Mutations in a minibinder against acyl carrier protein

The target is acyl carrier protein from Actinomycetes: MTSSAVPSPADVRSRTRDALRQRLGPLDTVPDETPLPDALGPRYDSLTALECIGLVEAEFGIEVDFIEHDVRHAFRSIAAITGFVHDLLEDQASLRAHR

The starting binder has this sequence: SRRQELIEAHLKFLEEVIDGLRKVKAGELTRSPEQLETVRQLTIKALKSIAKKFEKVDPEISKQTKELVEKIEADAGKFYEDLKSFHEWLLKQR

Backbone model:
């Protein structure tokens, strides 16, 4: 049984922006494709990716595997995070459906 | 090899956390006590997952990673020093 409960990419994007705002502050002027280190400069430091991963995990109820995923690459931008989360949620839904 | 890939990923993770903590201690980055506790808890979670990945690939690295988690859980005040000591040990395993 294929789940239609997986949030749309637009919904994932909106929720990602909301979750990240908690740590990064306003993101209204940050384009989806702009690398976060470039957009935020010193505000995006070596601990920031870890903190953002934690917020995204909490928002979507997921667990990110730091070894199996290149998390620096997956969390480089809002667009990258959105795609990563959406793909992960689709994969989880597919495994539950078993076929 | 898979072992070397996992060791490099483990080292990279440790180096990112260590570098950030060093900068906080040096006053180059600001983190509240609550934010530092969050970093510690996220680090513990990641290390548990990493230890599991090593169980069949290198059981000694798995064991030592679990022991690091225990040290970090027992004494938050040694978090930075415990990570640095473990990182030095892990470099020798390459």
């Amino acid at each position: 049984m294929t789940s239609s409960a997986v949030p749309s990419p637009a919904d994932v994007r909106s929720r990602t922006r909301d979750a990240l705002r908690q740590r990064l502050g306003p993101l209204d002027t940050v384009p989806d494709e702009t690398p976060l280190p470039d957009a935020l400069g010193p505000r995006y430091d070596s601990l920031t990716a870890l903190e953002c991963i934690g917020l995204v995990e909490a928002e979507f109820g997921i667990e990110v595997d730091f070894i199996e995923h290149d998390v620096r690459h997956a969390f480089r931008s809002i667009a990258a995070i959105t795609g990563f989360v959406h793909d992960l949620l689709e994969d989880q839904a597919s495994l539950r459906a078993h076929r | 090899s898979r072992r070397q890939e996992l060791i490099e990923a483990h080292l990279k993770f440790l180096e990112e956390v260590i570098d950030g903590l060093r900068k906080v201690k040096a006053g180059e980055l600001t983190r509240s006590p609550e934010q530092l506790e969050t970093v510690r808890q996220l680090t513990i979670k990641a290390l548990k997952s990493i230890a599991k990945k090593f169980e069949k690939v290198d059981p000694e690295i798995s064991k030592q990673t679990k022991e690091l988690v225990e040290k970090i859980e027992a004494d938050a005040g040694k978090f930075y020093e415990d990570l640095k000591s473990f990182h030095e040990w892990l470099l020798k395993q390459r």

All structures and binding outcomes described here are computed predictions, and none has been measured.

The first candidate carries I50Y, in the binder's second helix, where I50 rests against target I67. Does I50Y affect predicted binding?

Prediction: It doesn't appear to, and the starting design stays. Y50 still meets I67, while binder F13 gains contact with target L50 and binder K12 comes near the like-charged target R72. There seems to be room for a ring here, but no net benefit.

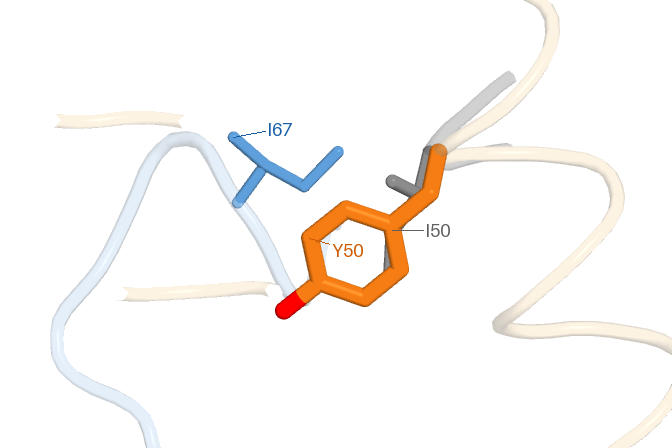
I50Y beside target I67, with the old side chain in gray, the new one in orange and the target in blue. Dashes in these pictures mark polar contacts in a single prediction; the text follows the consensus of the predictions, so the two can differ.

Binder V39, also in helix 2, lies against target L47 and E51. How does predicted affinity change with V39Y?

Prediction: Predicted affinity falls sharply, so valine stays. Y39 touches the same two residues, and the contacts alone do not explain the drop. A large ring is probably hard to accommodate in a space that suits valine.

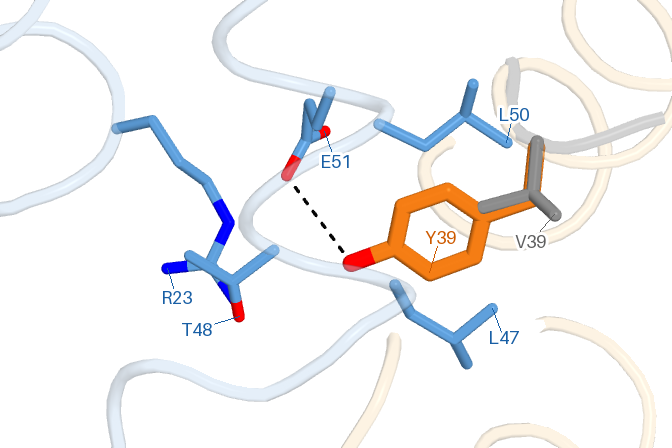
V39Y among target R23, L47, T48, L50 and E51.

Binder L42, in helix 2, sits on L50 and G54 of a target helix. Is L42R expected to bind more strongly than the best design so far?

Prediction: No, modelled binding weakens, and leucine remains. R42 keeps both contacts and adds a salt bridge to target E57, but binder R31 loses its packing against target L47. Fitting the arginine in may cost more than the new charge pair returns.

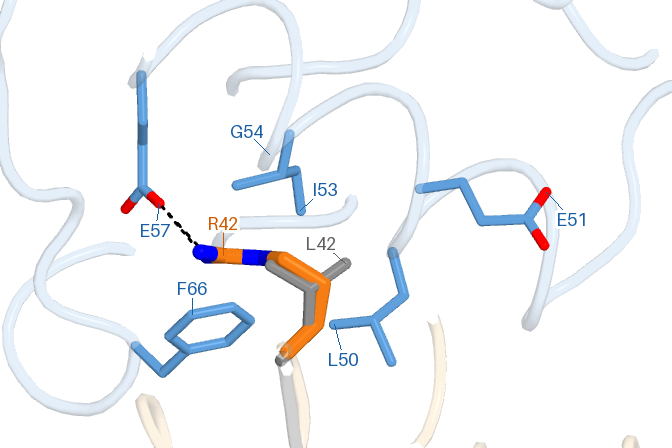
L42R with target L50, G54, E57 and their neighbours.

Binder R31, in a loop, forms salt bridges with target D45 and E51, touches L47 and lies near the positive R23. True or false: is R31H predicted to bind less tightly than the best design so far?

Prediction: False; it is predicted to bind more tightly, and R31H is carried forward. H31 gives up the salt bridges, hydrogen bonds to target R23 and D45, and nestles against L47 and T48. A compact, mostly neutral ring probably relieves the repulsion from R23 while still offering polar partners.

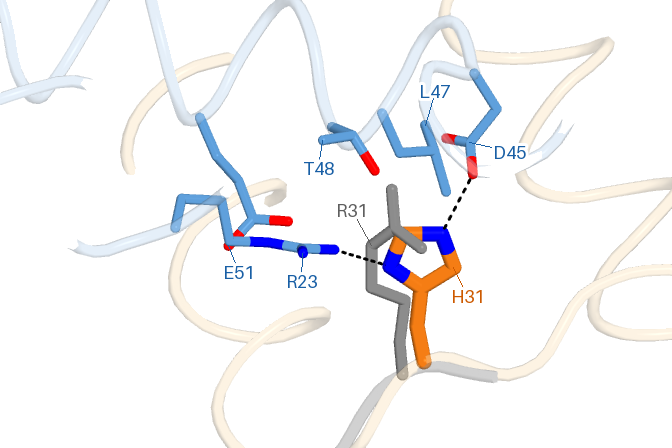
R31H with target R23, D45, L47, T48 and E51.

Binder Q35, in helix 2, leans on target E51. Does Q35K impair modelled binding?

Prediction: Yes, predicted binding is impaired, and the mutation is dropped. K35 touches target T48 and E51, with a hydrogen bond to the first and a salt bridge to the second, and binder G20 gains a backbone hydrogen bond with target S46. However, binder H31 loses its packing on T48, and binder V39 on E51. Disturbing these neighbours may outweigh the gains.

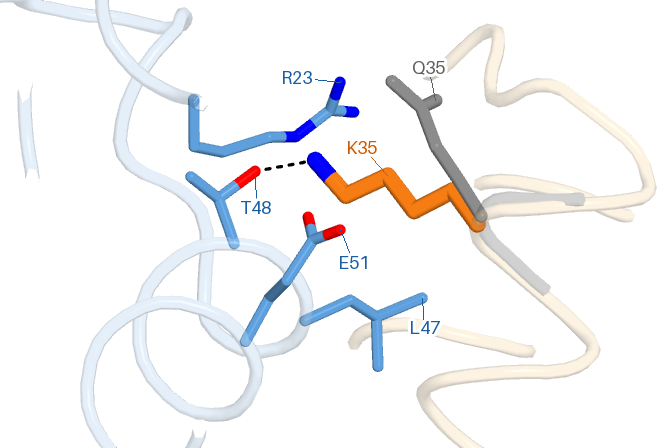
Q35K near target R23, L47, T48 and E51.

Another candidate puts serine in place of that same Q35, which rests on target E51. Does Q35S affect predicted binding?

Prediction: It seems to: computed binding improves, and the best design so far becomes R31H/Q35S. S35 hydrogen bonds to E51. Its hydroxyl plausibly serves the carboxylate without displacing nearby binder residues.

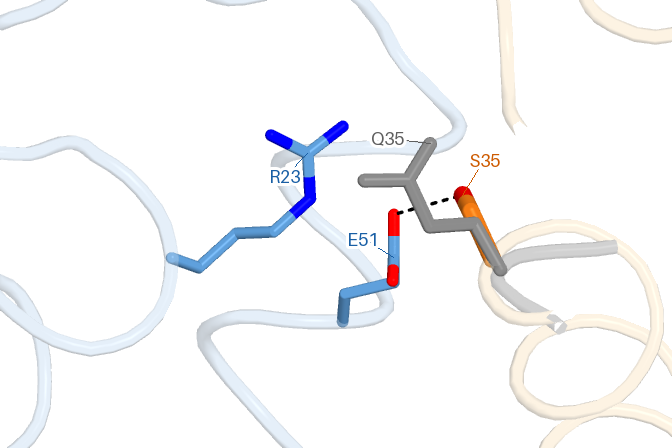
Q35S beside target R23 and E51.

Binder L21, in helix 1, only grazes target L47. What happens to predicted affinity with L21M?

Prediction: Predicted affinity holds steady, and leucine stays. M21 makes similarly faint contact with L47, so exchanging one hydrophobic side chain for the other probably changes little at the interface.

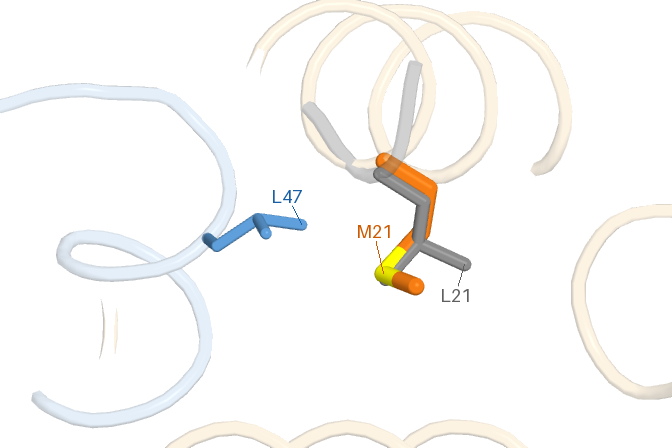
L21M next to target L47.

Binder E16, in helix 1, makes a backbone hydrogen bond with target S46. Does E16D give stronger predicted binding than the best design so far?

Prediction: No; modelled binding is about the same, and glutamate remains. D16 keeps the hydrogen bond and forms a salt bridge with target R72. Glutamate makes that bridge in the starting design too, so either acid seems able to do the job.

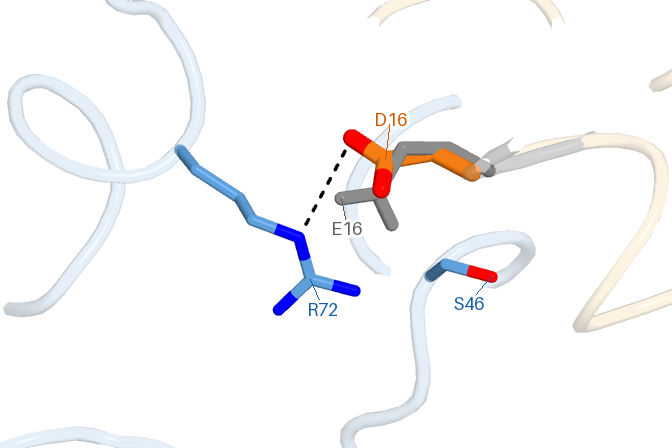
E16D with target S46 and R72.

In the binder's loop, H31 hydrogen bonds to target R23 and D45 and fits against D45, L47 and T48. True or false: is H31W expected to bind less tightly than the best design so far?

Prediction: True, it is predicted to bind far less tightly, and histidine is retained. W31 keeps the packing and the bond to D45, and also reaches target E51, but the bond to R23 is gone. The larger ring is probably a poor fit among these mostly polar residues, even though it touches them extensively.

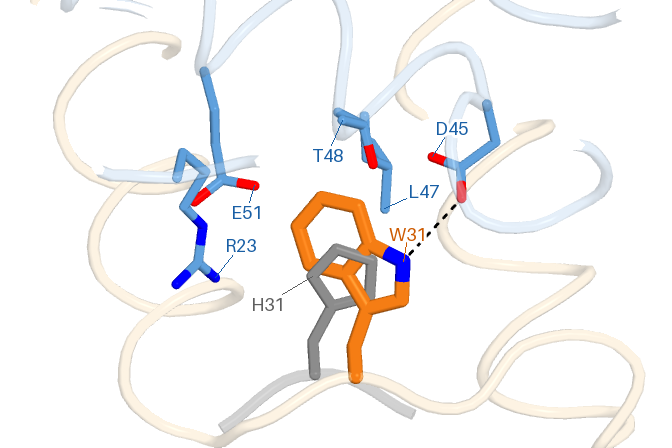
H31W among target R23, D45, L47, T48 and E51.

Binder L42 still lies against target L50 and G54. Does L42K impair predicted binding?

Prediction: No; computed binding is left intact, though with no gain leucine stays. K42 keeps both contacts, reaches target F66 and pairs with E57, while binder T38 gains contact with target E51. Arginine also pairs with E57 yet fares worse than leucine, so the slimmer lysine may fit more easily, although the two are tested in different backgrounds.

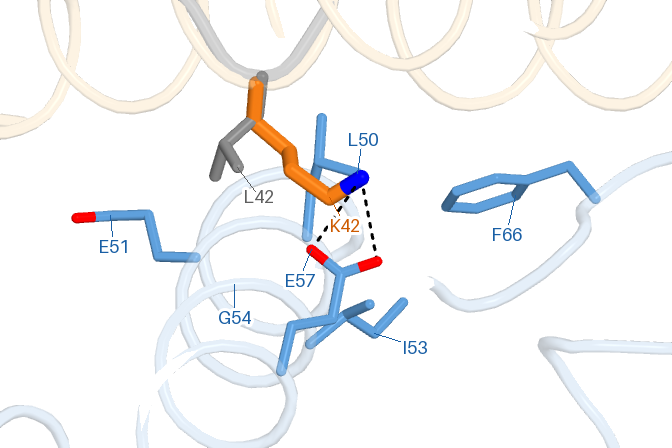
L42K with target L50, G54, E57, F66 and nearby residues.

Binder V39, tucked against target L47 and E51, now becomes methionine. Does V39M affect modelled binding?

Prediction: It seems to: predicted binding weakens greatly, and valine is kept. M39 touches target L47 and L50 but no longer E51. Since tyrosine keeps E51 and also does badly, the likelier common cause is that both are too large for this position.

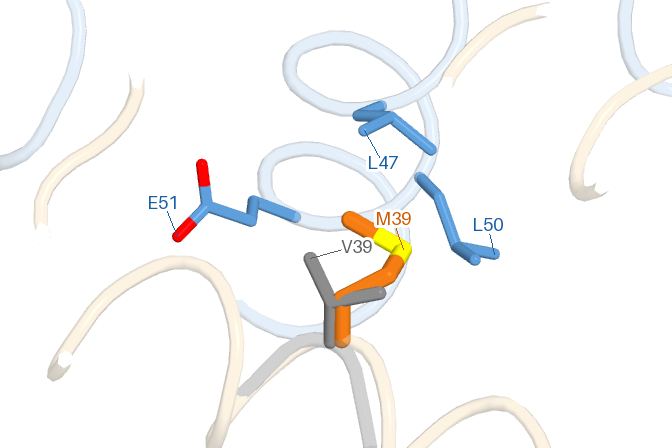
V39M beside target L47, L50 and E51.

Binder L29, in the loop, contacts D45 in a target loop. How does predicted affinity respond to L29I?

Prediction: Predicted affinity is essentially unchanged, and leucine remains. I29 contacts D45 as well, suggesting that the branching of this side chain matters little.

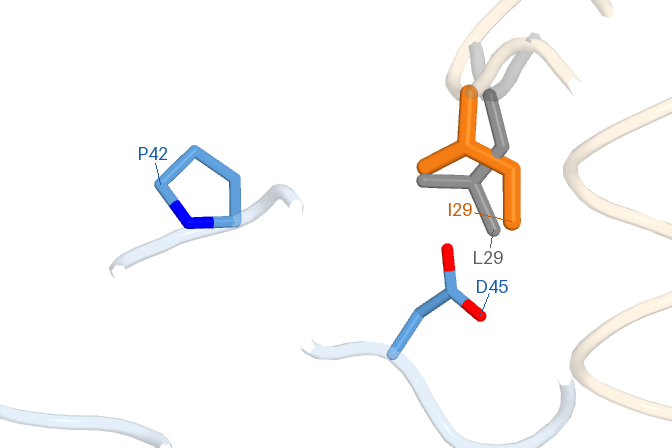
L29I near target P42 and D45.

Binder L6, in helix 1, just brushes I67 in a target loop. Does L6M bring stronger predicted binding than the best design so far?

Prediction: Yes, stronger binding is predicted, and the best design so far becomes L6M/R31H/Q35S. M6 settles against I67, although binder K53 loses its salt bridge with target E68. The longer, flexible methionine probably covers a hydrophobic surface that leucine hardly reaches.

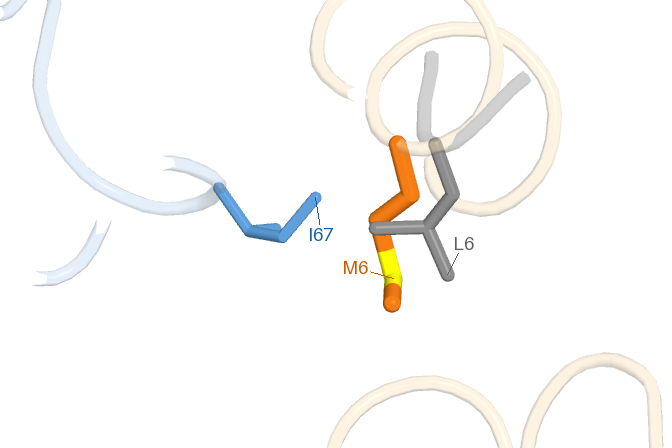
L6M next to target I67.

Binder L29, which rests on target D45, is shortened to valine. True or false: is L29V predicted to bind less tightly than the best design so far?

Prediction: False; modelled binding is roughly equal, and leucine stays. V29 only skims target P42 and D45. Loosening this contact has little effect, so it probably contributes little.

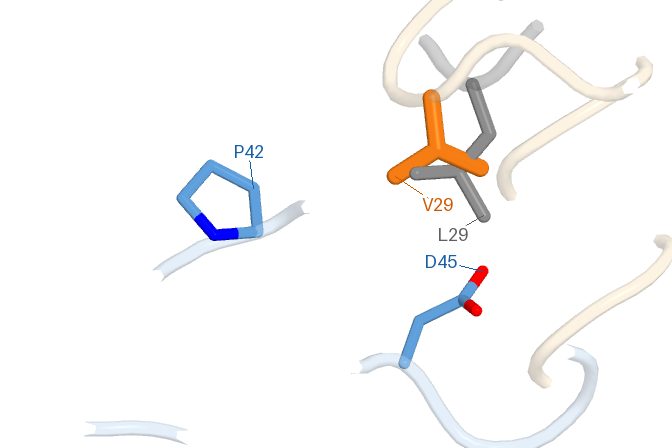
L29V with target P42 and D45.

Binder M6 now sits against target I67. Does M6R impair computed binding?

Prediction: No; predicted binding is preserved, and methionine remains. R6 still lies on I67 and forms a salt bridge with target E68, while binder R2 loses its own bridge to E68. Arginine's long stem may stand in for methionine, with one charge pair simply replacing another.

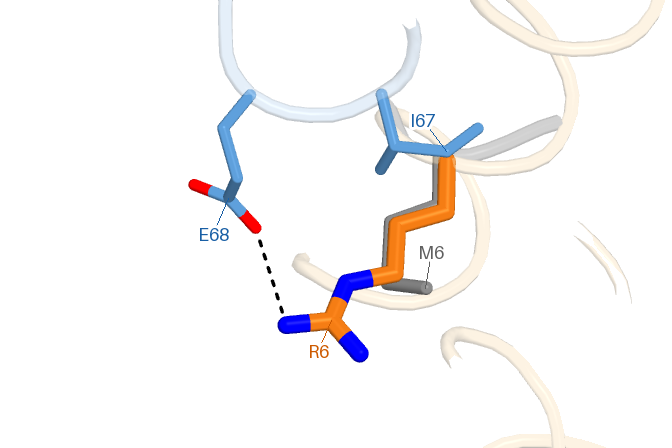
M6R beside target I67 and E68.

Binder S35 hydrogen bonds to target E51. Is S35R expected to bind more strongly than the best design so far?

Prediction: No; predicted binding is comparable, and serine is retained. R35 forms a salt bridge with E51, hydrogen bonds to target T48 and presses against E51 and the like-charged target R23. Binder L42 gains contact with E51, while binder H31 loses T48. These changes may cancel. The contacts do not clearly explain why arginine is tolerated where lysine fares poorly.

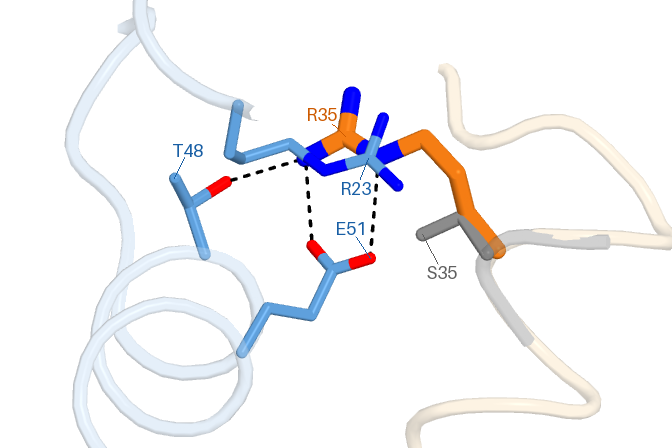
S35R among target R23, T48 and E51.

Binder K45, in helix 2, forms a salt bridge with target E57. Does K45Q affect predicted binding?

Prediction: It doesn't appear to, and lysine stays. Q45 hydrogen bonds to E57, so a neutral polar partner seems to serve about as well as a charged one.

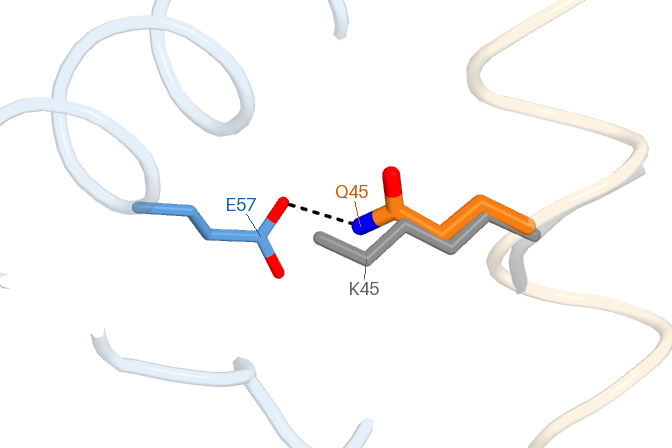
K45Q next to target E57.

The best design overall is L6M/R31H/Q35S, which has a confidently modelled interface and is predicted to bind far better than the start. Its sequence is: SRRQEMIEAHLKFLEEVIDGLRKVKAGELTHSPESLETVRQLTIKALKSIAKKFEKVDPEISKQTKELVEKIEADAGKFYEDLKSFHEWLLKQR

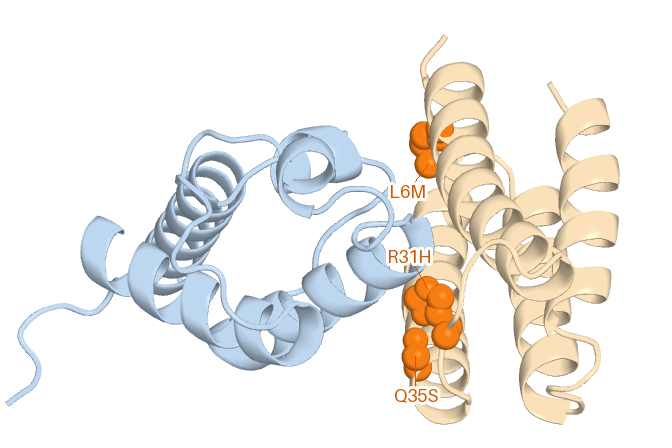
The whole complex, with the target in pale blue, the binder in pale orange and the side chains of L6M/R31H/Q35S as orange spheres.

Around target R23, D45, L47, T48 and E51, the predictions favor a close fit over additional salt bridges. They prefer histidine at binder position 31, a compact ring that both packs and hydrogen bonds, and a small hydrophobic valine at 39. At 35 they favor serine bonded to target E51, with arginine doing about as well. Tryptophan at 31 and tyrosine or methionine at 39 bring the largest predicted losses and are the main things to avoid, followed by lysine at 35.

At target F66 and I67, the predictions favor nonpolar cover, supplied by binder M6, A9, F13, A46 and I50. Position 6 does best with a long, flexible side chain that reaches I67, either methionine or arginine. Between the two patches, binder position 42 covers target L50 and G54, where leucine or lysine is acceptable and arginine is disfavored.

Polar contacts complete the modelled interface, including binder E16 with target S46 and R72, and binder K45 with target E57. The predictions accept either acid at 16, lysine or glutamine at 45, and similar hydrophobic residues at 21 and 29, with little to gain from those exchanges.